Side-chain substitutions in a minibinder against a Thermococcus rubrerythrin-domain protein

The target was a rubrerythrin diiron-binding domain-containing protein from Thermococcus, represented by this sequence: MGERTYDHLKKAIEDLQRLSPQELLSYWIQNELKLAETCRSLSNYAKEVRWGNDASNLCERLAELSVETAEKLMAEYQKRFGTSELSPTNVEPIELLLSLKDLKRTLKTGRIEDVIKTLLETQRVMREIYSSLASKTSDERLSELFSALSELSRRRYSTLKEMLDRTQ

The starting minibinder had this sequence: MYELTPEEQREYEAGRAEIRRLAREAGRRGREALDRFERFPFPLAFEVYGRFRRRNGGEALVSFRRFARSLARQYLRR

Co-folded model of the target and the binder:
Amino acid sequence: MGERTYDHLKKAIEDLQRLSPQELLSYWIQNELKLAETCRSLSNYAKEVRWGNDASNLCERLAELSVETAEKLMAEYQKRFGTSELSPTNVEPIELLLSLKDLKRTLKTGRIEDVIKTLLETQRVMREIYSSLASKTSDERLSELFSALSELSRRRYSTLKEMLDRTQ
Amino acid sequence: MYELTPEEQREYEAGRAEIRRLAREAGRRGREALDRFERFPFPLAFEVYGRFRRRNGGEALVSFRRFARSLARQYLRR
């Protein structure tokens, strides 16, 4: 992880700690939409380079998991705030902080291991952020939600690690 | 993606029209941001909204147009 990524992550954590519950849930719904898009792009790339049906299917399953997560976050959001209109924030999207914006360039190199390694680091960082948010929020329901998201990030990491091991 | 009912198609198009309306009112940077938003994540947002609506018995508290607009506003704040 580069020095610039560390600086952006530290700032993101500080900024996230100041968000209202409504802003925070809005932020994470948007992040899960971005992750789903990233995973579908990876699935399409795996098909194009004939990385194998198993690899493409795993990427699609990761995308589906992110779509389901966004849906569940929206349900909690609506239950809690009485609306499905999201609250925008000034906090940078997490995918920019975790170098996901470089995914297109990484895909062009044909180094699938580098793409998987980037996604692995993303999940490790997301797990740490979710665990921190869970421990610092006084709202028990939100704490449970972030704990569940931390566990989800752990599962995503395991799926990606298995995929990486099969390429080496 | 599943095949859309006529109602879902109308919701999708209403959302797209709203984003394009915001783009016409925006300056150059805002218009460029909303053009990107329309390519991504707008279609995925519609997919998630549809799943959410079905889970809630075919209803959502706000229309897709309002939901999509709230997402688009994030792209305009910076």

All structures and binding effects described here were predicted by a model, and experiments might show otherwise.

The first step put isoleucine in place of Leu44, which lay in the binder's second helix against target Ala36, Glu37 and Arg40. Relative to the starting design, the mutation was computed to be favorable, and the variant became the reference, the design on which further mutations were made and judged. Isoleucine kept the same partners, while binder Pro41 gained contact with target Leu33 and Glu37 and binder Phe40 parted from Leu33 and Lys34. The β-branched side chain may have seated this stretch of helix better.

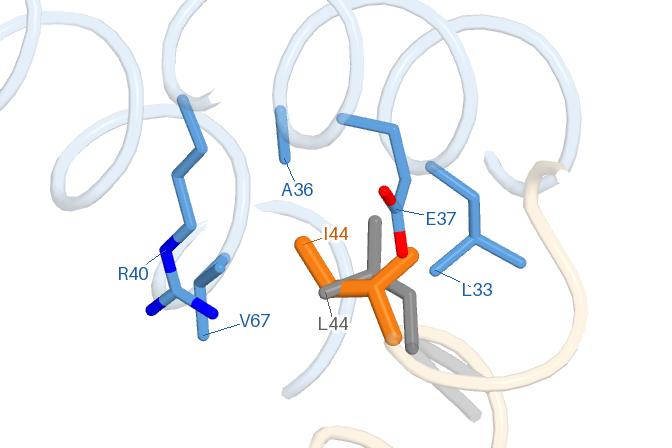
Isoleucine (orange) in place of binder Leu44 (gray), with target Leu33, Ala36, Glu37, Arg40 and Val67 in blue. Throughout, dashed lines are the polar contacts of just the one model drawn; the text goes by what most predictions agree on, which may be fewer bonds.

Glutamate was next tried in place of Arg51, a second-helix residue that formed a salt bridge with target Glu64 and rested on Val67 and Glu71. The change was computed to be strongly unfavorable, and the binder could no longer be placed reliably. Removing the bridge and setting a negative charge between two target glutamates probably accounted for this.

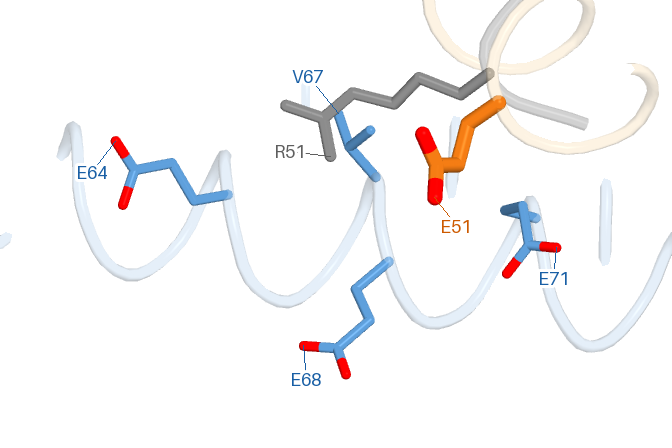
Glutamate in place of binder Arg51, with target Glu64, Val67, Glu68 and Glu71.

The following step combined aspartate in place of Glu47 with phenylalanine in place of Tyr75. Binder Glu47 had formed a salt bridge with target Arg40, and Tyr75, in the third helix, had touched target Lys34. The pair was computed to be strongly unfavorable and gave no dependable model of the complex. The shorter acid may have failed to reach Arg40, although the loss of the tyrosine hydroxyl could also have mattered.

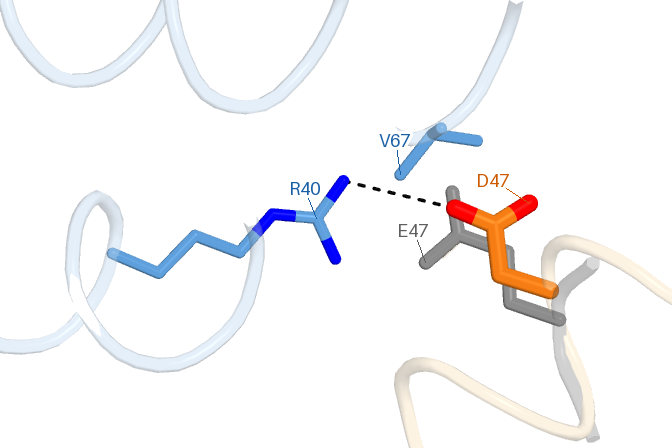
Aspartate in place of binder Glu47, with target Arg40 and Val67.

Histidine was then put in place of Arg51, which in the reference still paired with target Glu64 and lay along Val67 and Glu71. This too was computed to be strongly unfavorable. Histidine retained only the contact with Glu71, and new interactions elsewhere, including a salt bridge from binder Arg73 to target Glu85, did not compensate. Together with the glutamate variant, this suggested that the acidic patch called for a long, positively charged side chain.

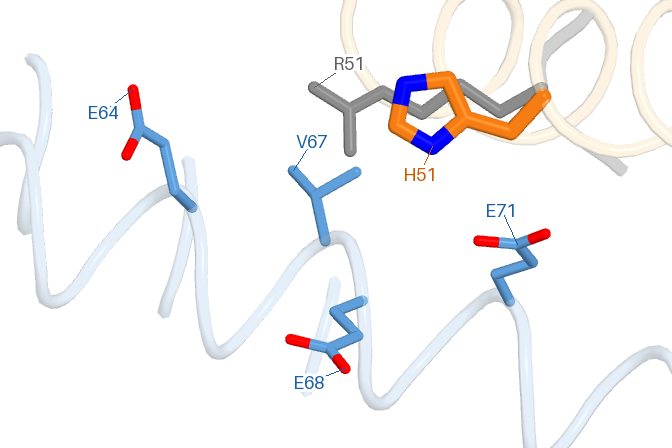
Histidine in place of binder Arg51, with target Glu64, Val67, Glu68 and Glu71.

In the third helix, lysine was introduced in place of Phe67, whose ring sat against target Met74 and Leu86. The mutation was computed to be highly unfavorable, leaving the binding orientation uncertain. A flexible, charged side chain was presumably a poor substitute for a large nonpolar ring on this hydrophobic surface.

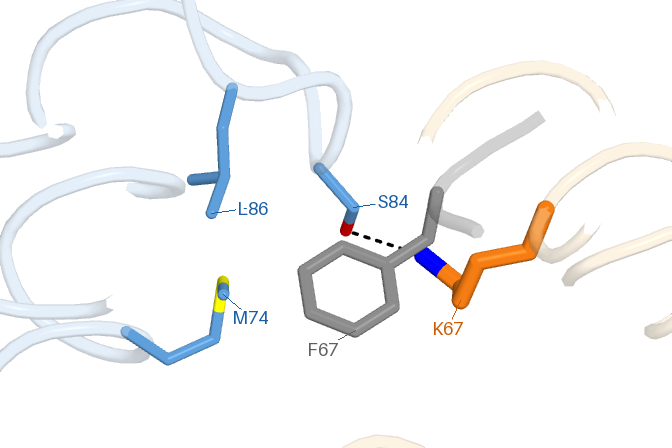
Lysine in place of binder Phe67, with target Met74, Ser84 and Leu86.

Further along that helix came lysine in place of Arg73, which touched target Pro88. The exchange was computed to be about neutral, and the reference was retained. Lysine also touched Pro88, though the salt bridge from binder Arg69 to target Glu85 and the hydrogen bond from binder Gln74 to the target Thr89 backbone disappeared. Either long basic residue seemed adequate here.

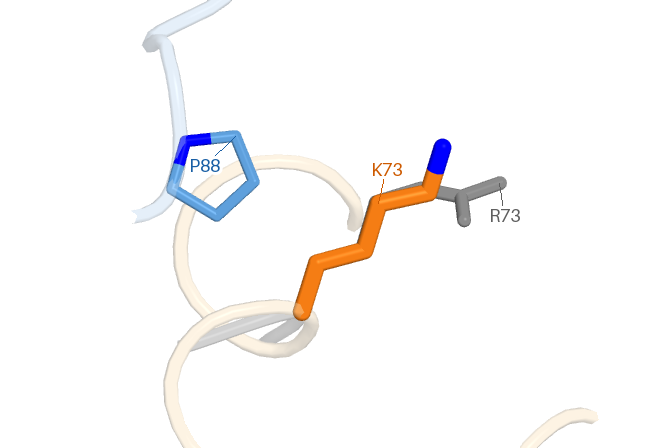
Lysine in place of binder Arg73, with target Pro88.

Another step put phenylalanine in place of Leu71, a third-helix residue nestled among target Gln30, Leu33 and Leu86. It was computed to be unfavorable. The ring still met Gln30 and Leu33 but missed Leu86, and binder Pro41 lost its contact with Leu33. Since both side chains were hydrophobic, the likely difficulty was the ring's size or shape.

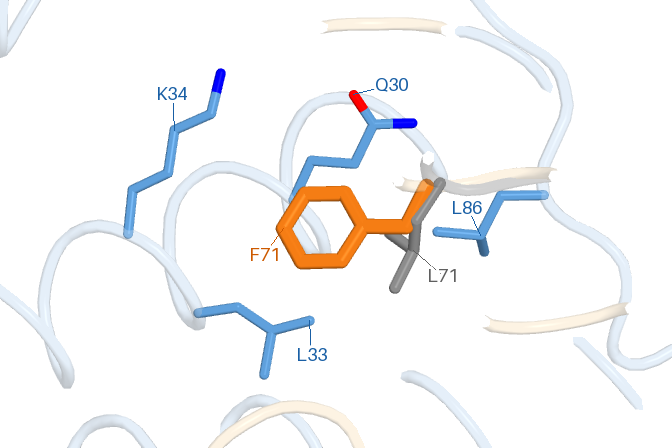
Phenylalanine in place of binder Leu71, with target Gln30, Leu33, Lys34 and Leu86.

Aspartate in place of Phe67 was then paired with isoleucine in place of Ser70. The phenylalanine had covered target Met74 and Leu86, while the serine had touched target Glu85 and Leu86 and hydrogen-bonded to the latter's backbone. Computed to be strongly unfavorable, the variant had no reliable bound arrangement. It gave up both a hydrophobic ring and a hydrogen-bonding hydroxyl, and either loss could have contributed.

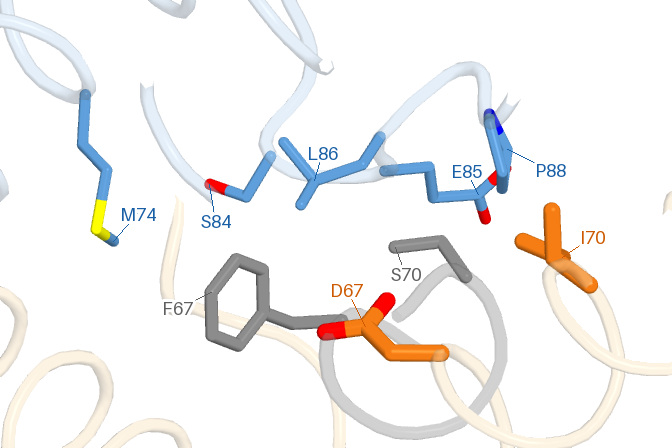
Aspartate in place of binder Phe67 and isoleucine in place of Ser70, with target Met74, Ser84, Glu85, Leu86 and Pro88.

Tyrosine was tried in place of Phe52, which projected from the second helix onto target Met74, Ala75 and Gln78. The added hydroxyl was computed to be unfavorable. Tyrosine preserved those contacts and formed a hydrogen bond to Gln78, but the bond between Gln78 and the backbone of binder Leu61 was lost. The new hydrogen bond may thus have displaced a more useful one.

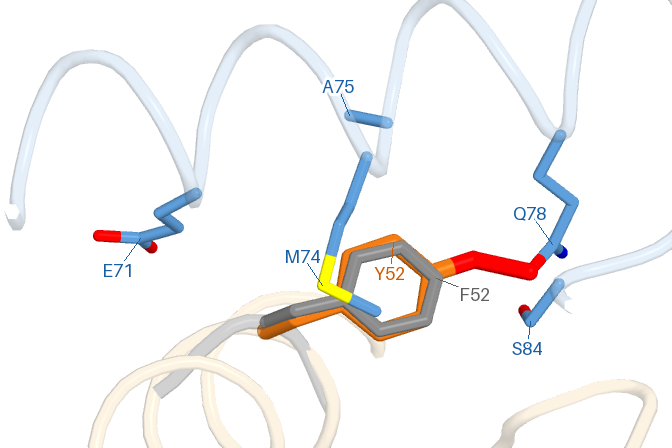
Tyrosine in place of binder Phe52, with target Met74, Ala75 and Gln78 among the residues drawn.

The next step introduced alanine in place of Val62 and glutamine in place of Arg73. Val62, in the loop between the binder's second and third helices, had lain along target Thr83, Ser84 and Glu85, and Arg73 had touched target Pro88. Together the mutations were computed to be strongly unfavorable. Neither new residue held a consistent contact, and binder Leu61 came away from target Gln78. The smaller alanine may have loosened the loop, but its effect could not be separated from that of the glutamine.

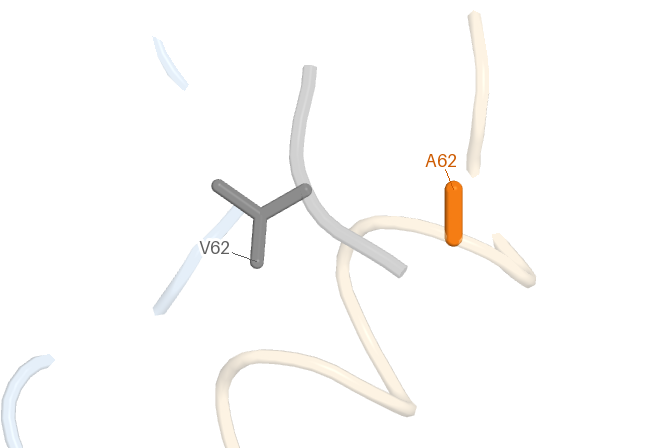
Alanine in place of binder Val62, with the old binder superimposed on the new pose and no target residue near enough to draw.

Methionine was then put in place of Pro41, which contacted target Leu33 and Glu37 from the second helix. This was computed to be favorable, and Met41 joined Ile44 in the reference. Methionine kept both partners and also reached target Lys34, which binder Tyr75 ceased to touch. The longer side chain probably covered more of the target helix, and removing a proline may also have steadied the binder's own helix.

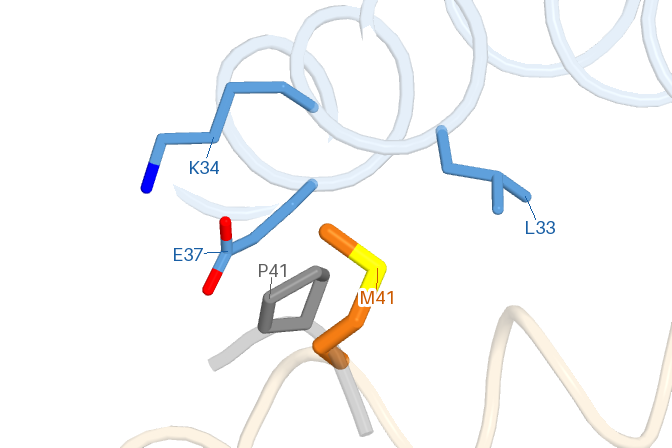
Methionine in place of binder Pro41, with target Leu33, Lys34 and Glu37.

Glutamate in place of Tyr49 came next, together with leucine in place of Ser63. The second-helix tyrosine had only grazed target Met74, and the loop serine had no regular partner on the target. The combination was computed to be highly unfavorable, and the complex could not be modelled with confidence. The sparse original contacts did not explain this, although either residue might have supported the binder's own fold.

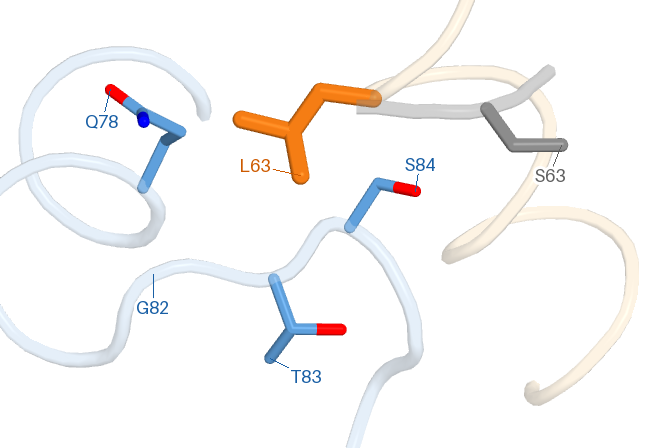
Leucine in place of binder Ser63, with the variant superimposed on the earlier design's pose beside target Gln78, Gly82, Thr83 and Ser84.

A further step put glutamate in place of Ala45, a second-helix residue with no persistent target contact. The result was computed to be strongly unfavorable. Glutamate pressed against target Leu33, while binder Leu71 lost contact with that residue and binder Gln74 lost its hydrogen bond to target Thr89. A larger, charged group had probably intruded on a hydrophobic part of the interface.

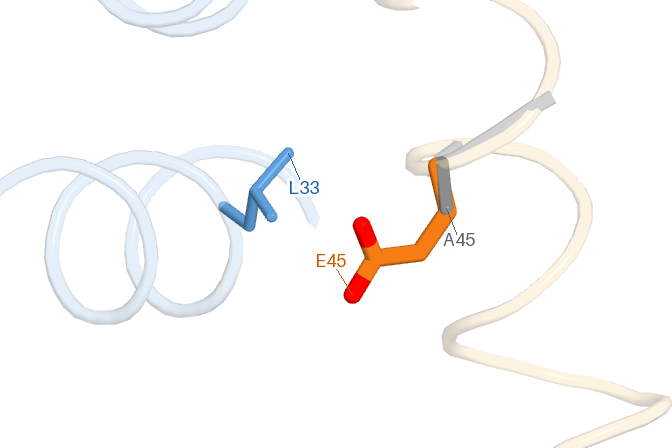
Glutamate in place of binder Ala45, with target Leu33.

In the binder's loop, lysine was introduced in place of Glu59 and valine in place of Ala60, where neither original residue had consistently met the target. The pair was computed to be favorable, and both entered the reference. The backbone of Lys59 hydrogen-bonded to target Gln78, Val60 brushed the same residue, and binder Arg51 gained a salt bridge to target Glu71. Because the new hydrogen bond came from the main chain, a better-placed loop was a plausible cause, though neither mutation could be credited alone.

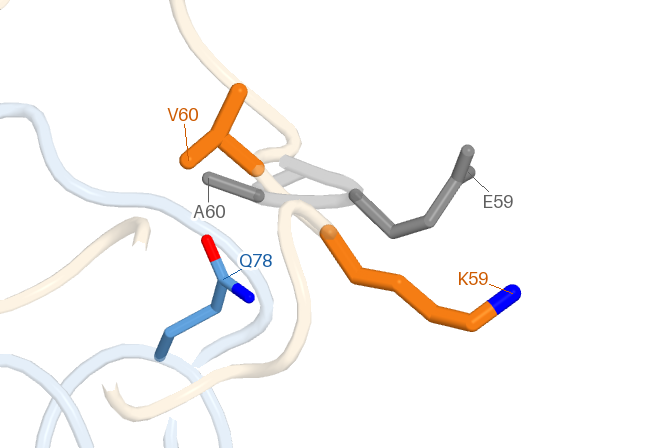
Lysine in place of binder Glu59 and valine in place of Ala60, with target Gln78.

Leucine in place of Val60 was then combined with alanine in place of Phe67. The valine had lightly touched target Gln78, and the phenylalanine had rested on target Met74, Ser84 and Leu86. This variant was computed to be strongly unfavorable. Leu60 only skimmed Gln78 and Ser84, and Ala67 made no lasting contact. Binder Tyr49 engaged Met74 and the Ser84 backbone, but binder Arg51 lost its bridge to target Glu71. Loss of the ring was the likelier cause, given the other variants at position 67, although the leucine may have contributed.

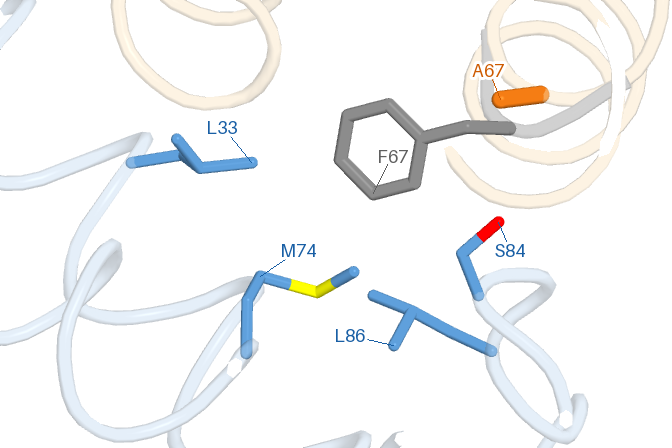
Alanine in place of binder Phe67, with target Leu33, Met74, Ser84 and Leu86.

The best design overall carried Met41, Ile44, Lys59 and Val60. It was computed to be far more favorable than the starting design, and its interface was predicted with confidence.

Its sequence was: MYELTPEEQREYEAGRAEIRRLAREAGRRGREALDRFERFMFPIAFEVYGRFRRRNGGKVLVSFRRFARSLARQYLRR

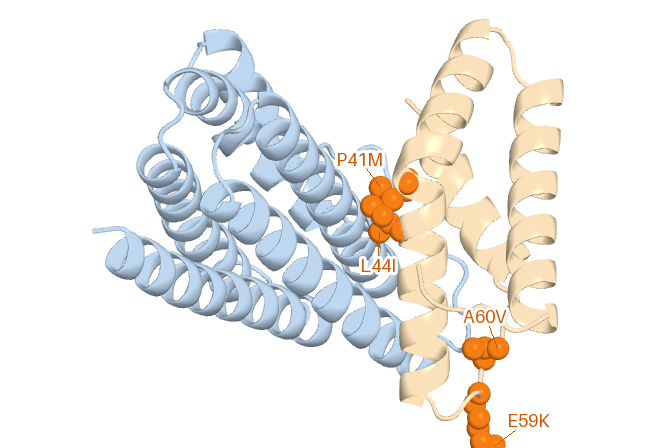
The final complex, with the target in pale blue, the binder in pale orange and the side chains that differed from the start as orange spheres.

Taken together, the predictions favored a binder that laid two helices and their connecting loop against the target. Its hydrophobic contacts were best served by phenylalanine at position 67 over target Met74 and Leu86, phenylalanine at 52 beside Met74 and Ala75, leucine at 71 and methionine at 41 around Leu33, and isoleucine at 44 against Ala36 and Glu37. Arginine was preferred at binder position 51, facing target Glu64 and Glu71, whereas position 73 accepted arginine or lysine. Evidence from paired mutations, and therefore less certain, supported binder Glu47 opposite target Arg40, binder Val62 and Ser70 along the target loop from Thr83 to Leu86, and binder Lys59 with Val60 near target Gln78. The predictions disfavored an acid at position 45, an acid or histidine at 51, an added hydroxyl at 52, removal of the ring at 67, and a bulkier aromatic side chain at 71.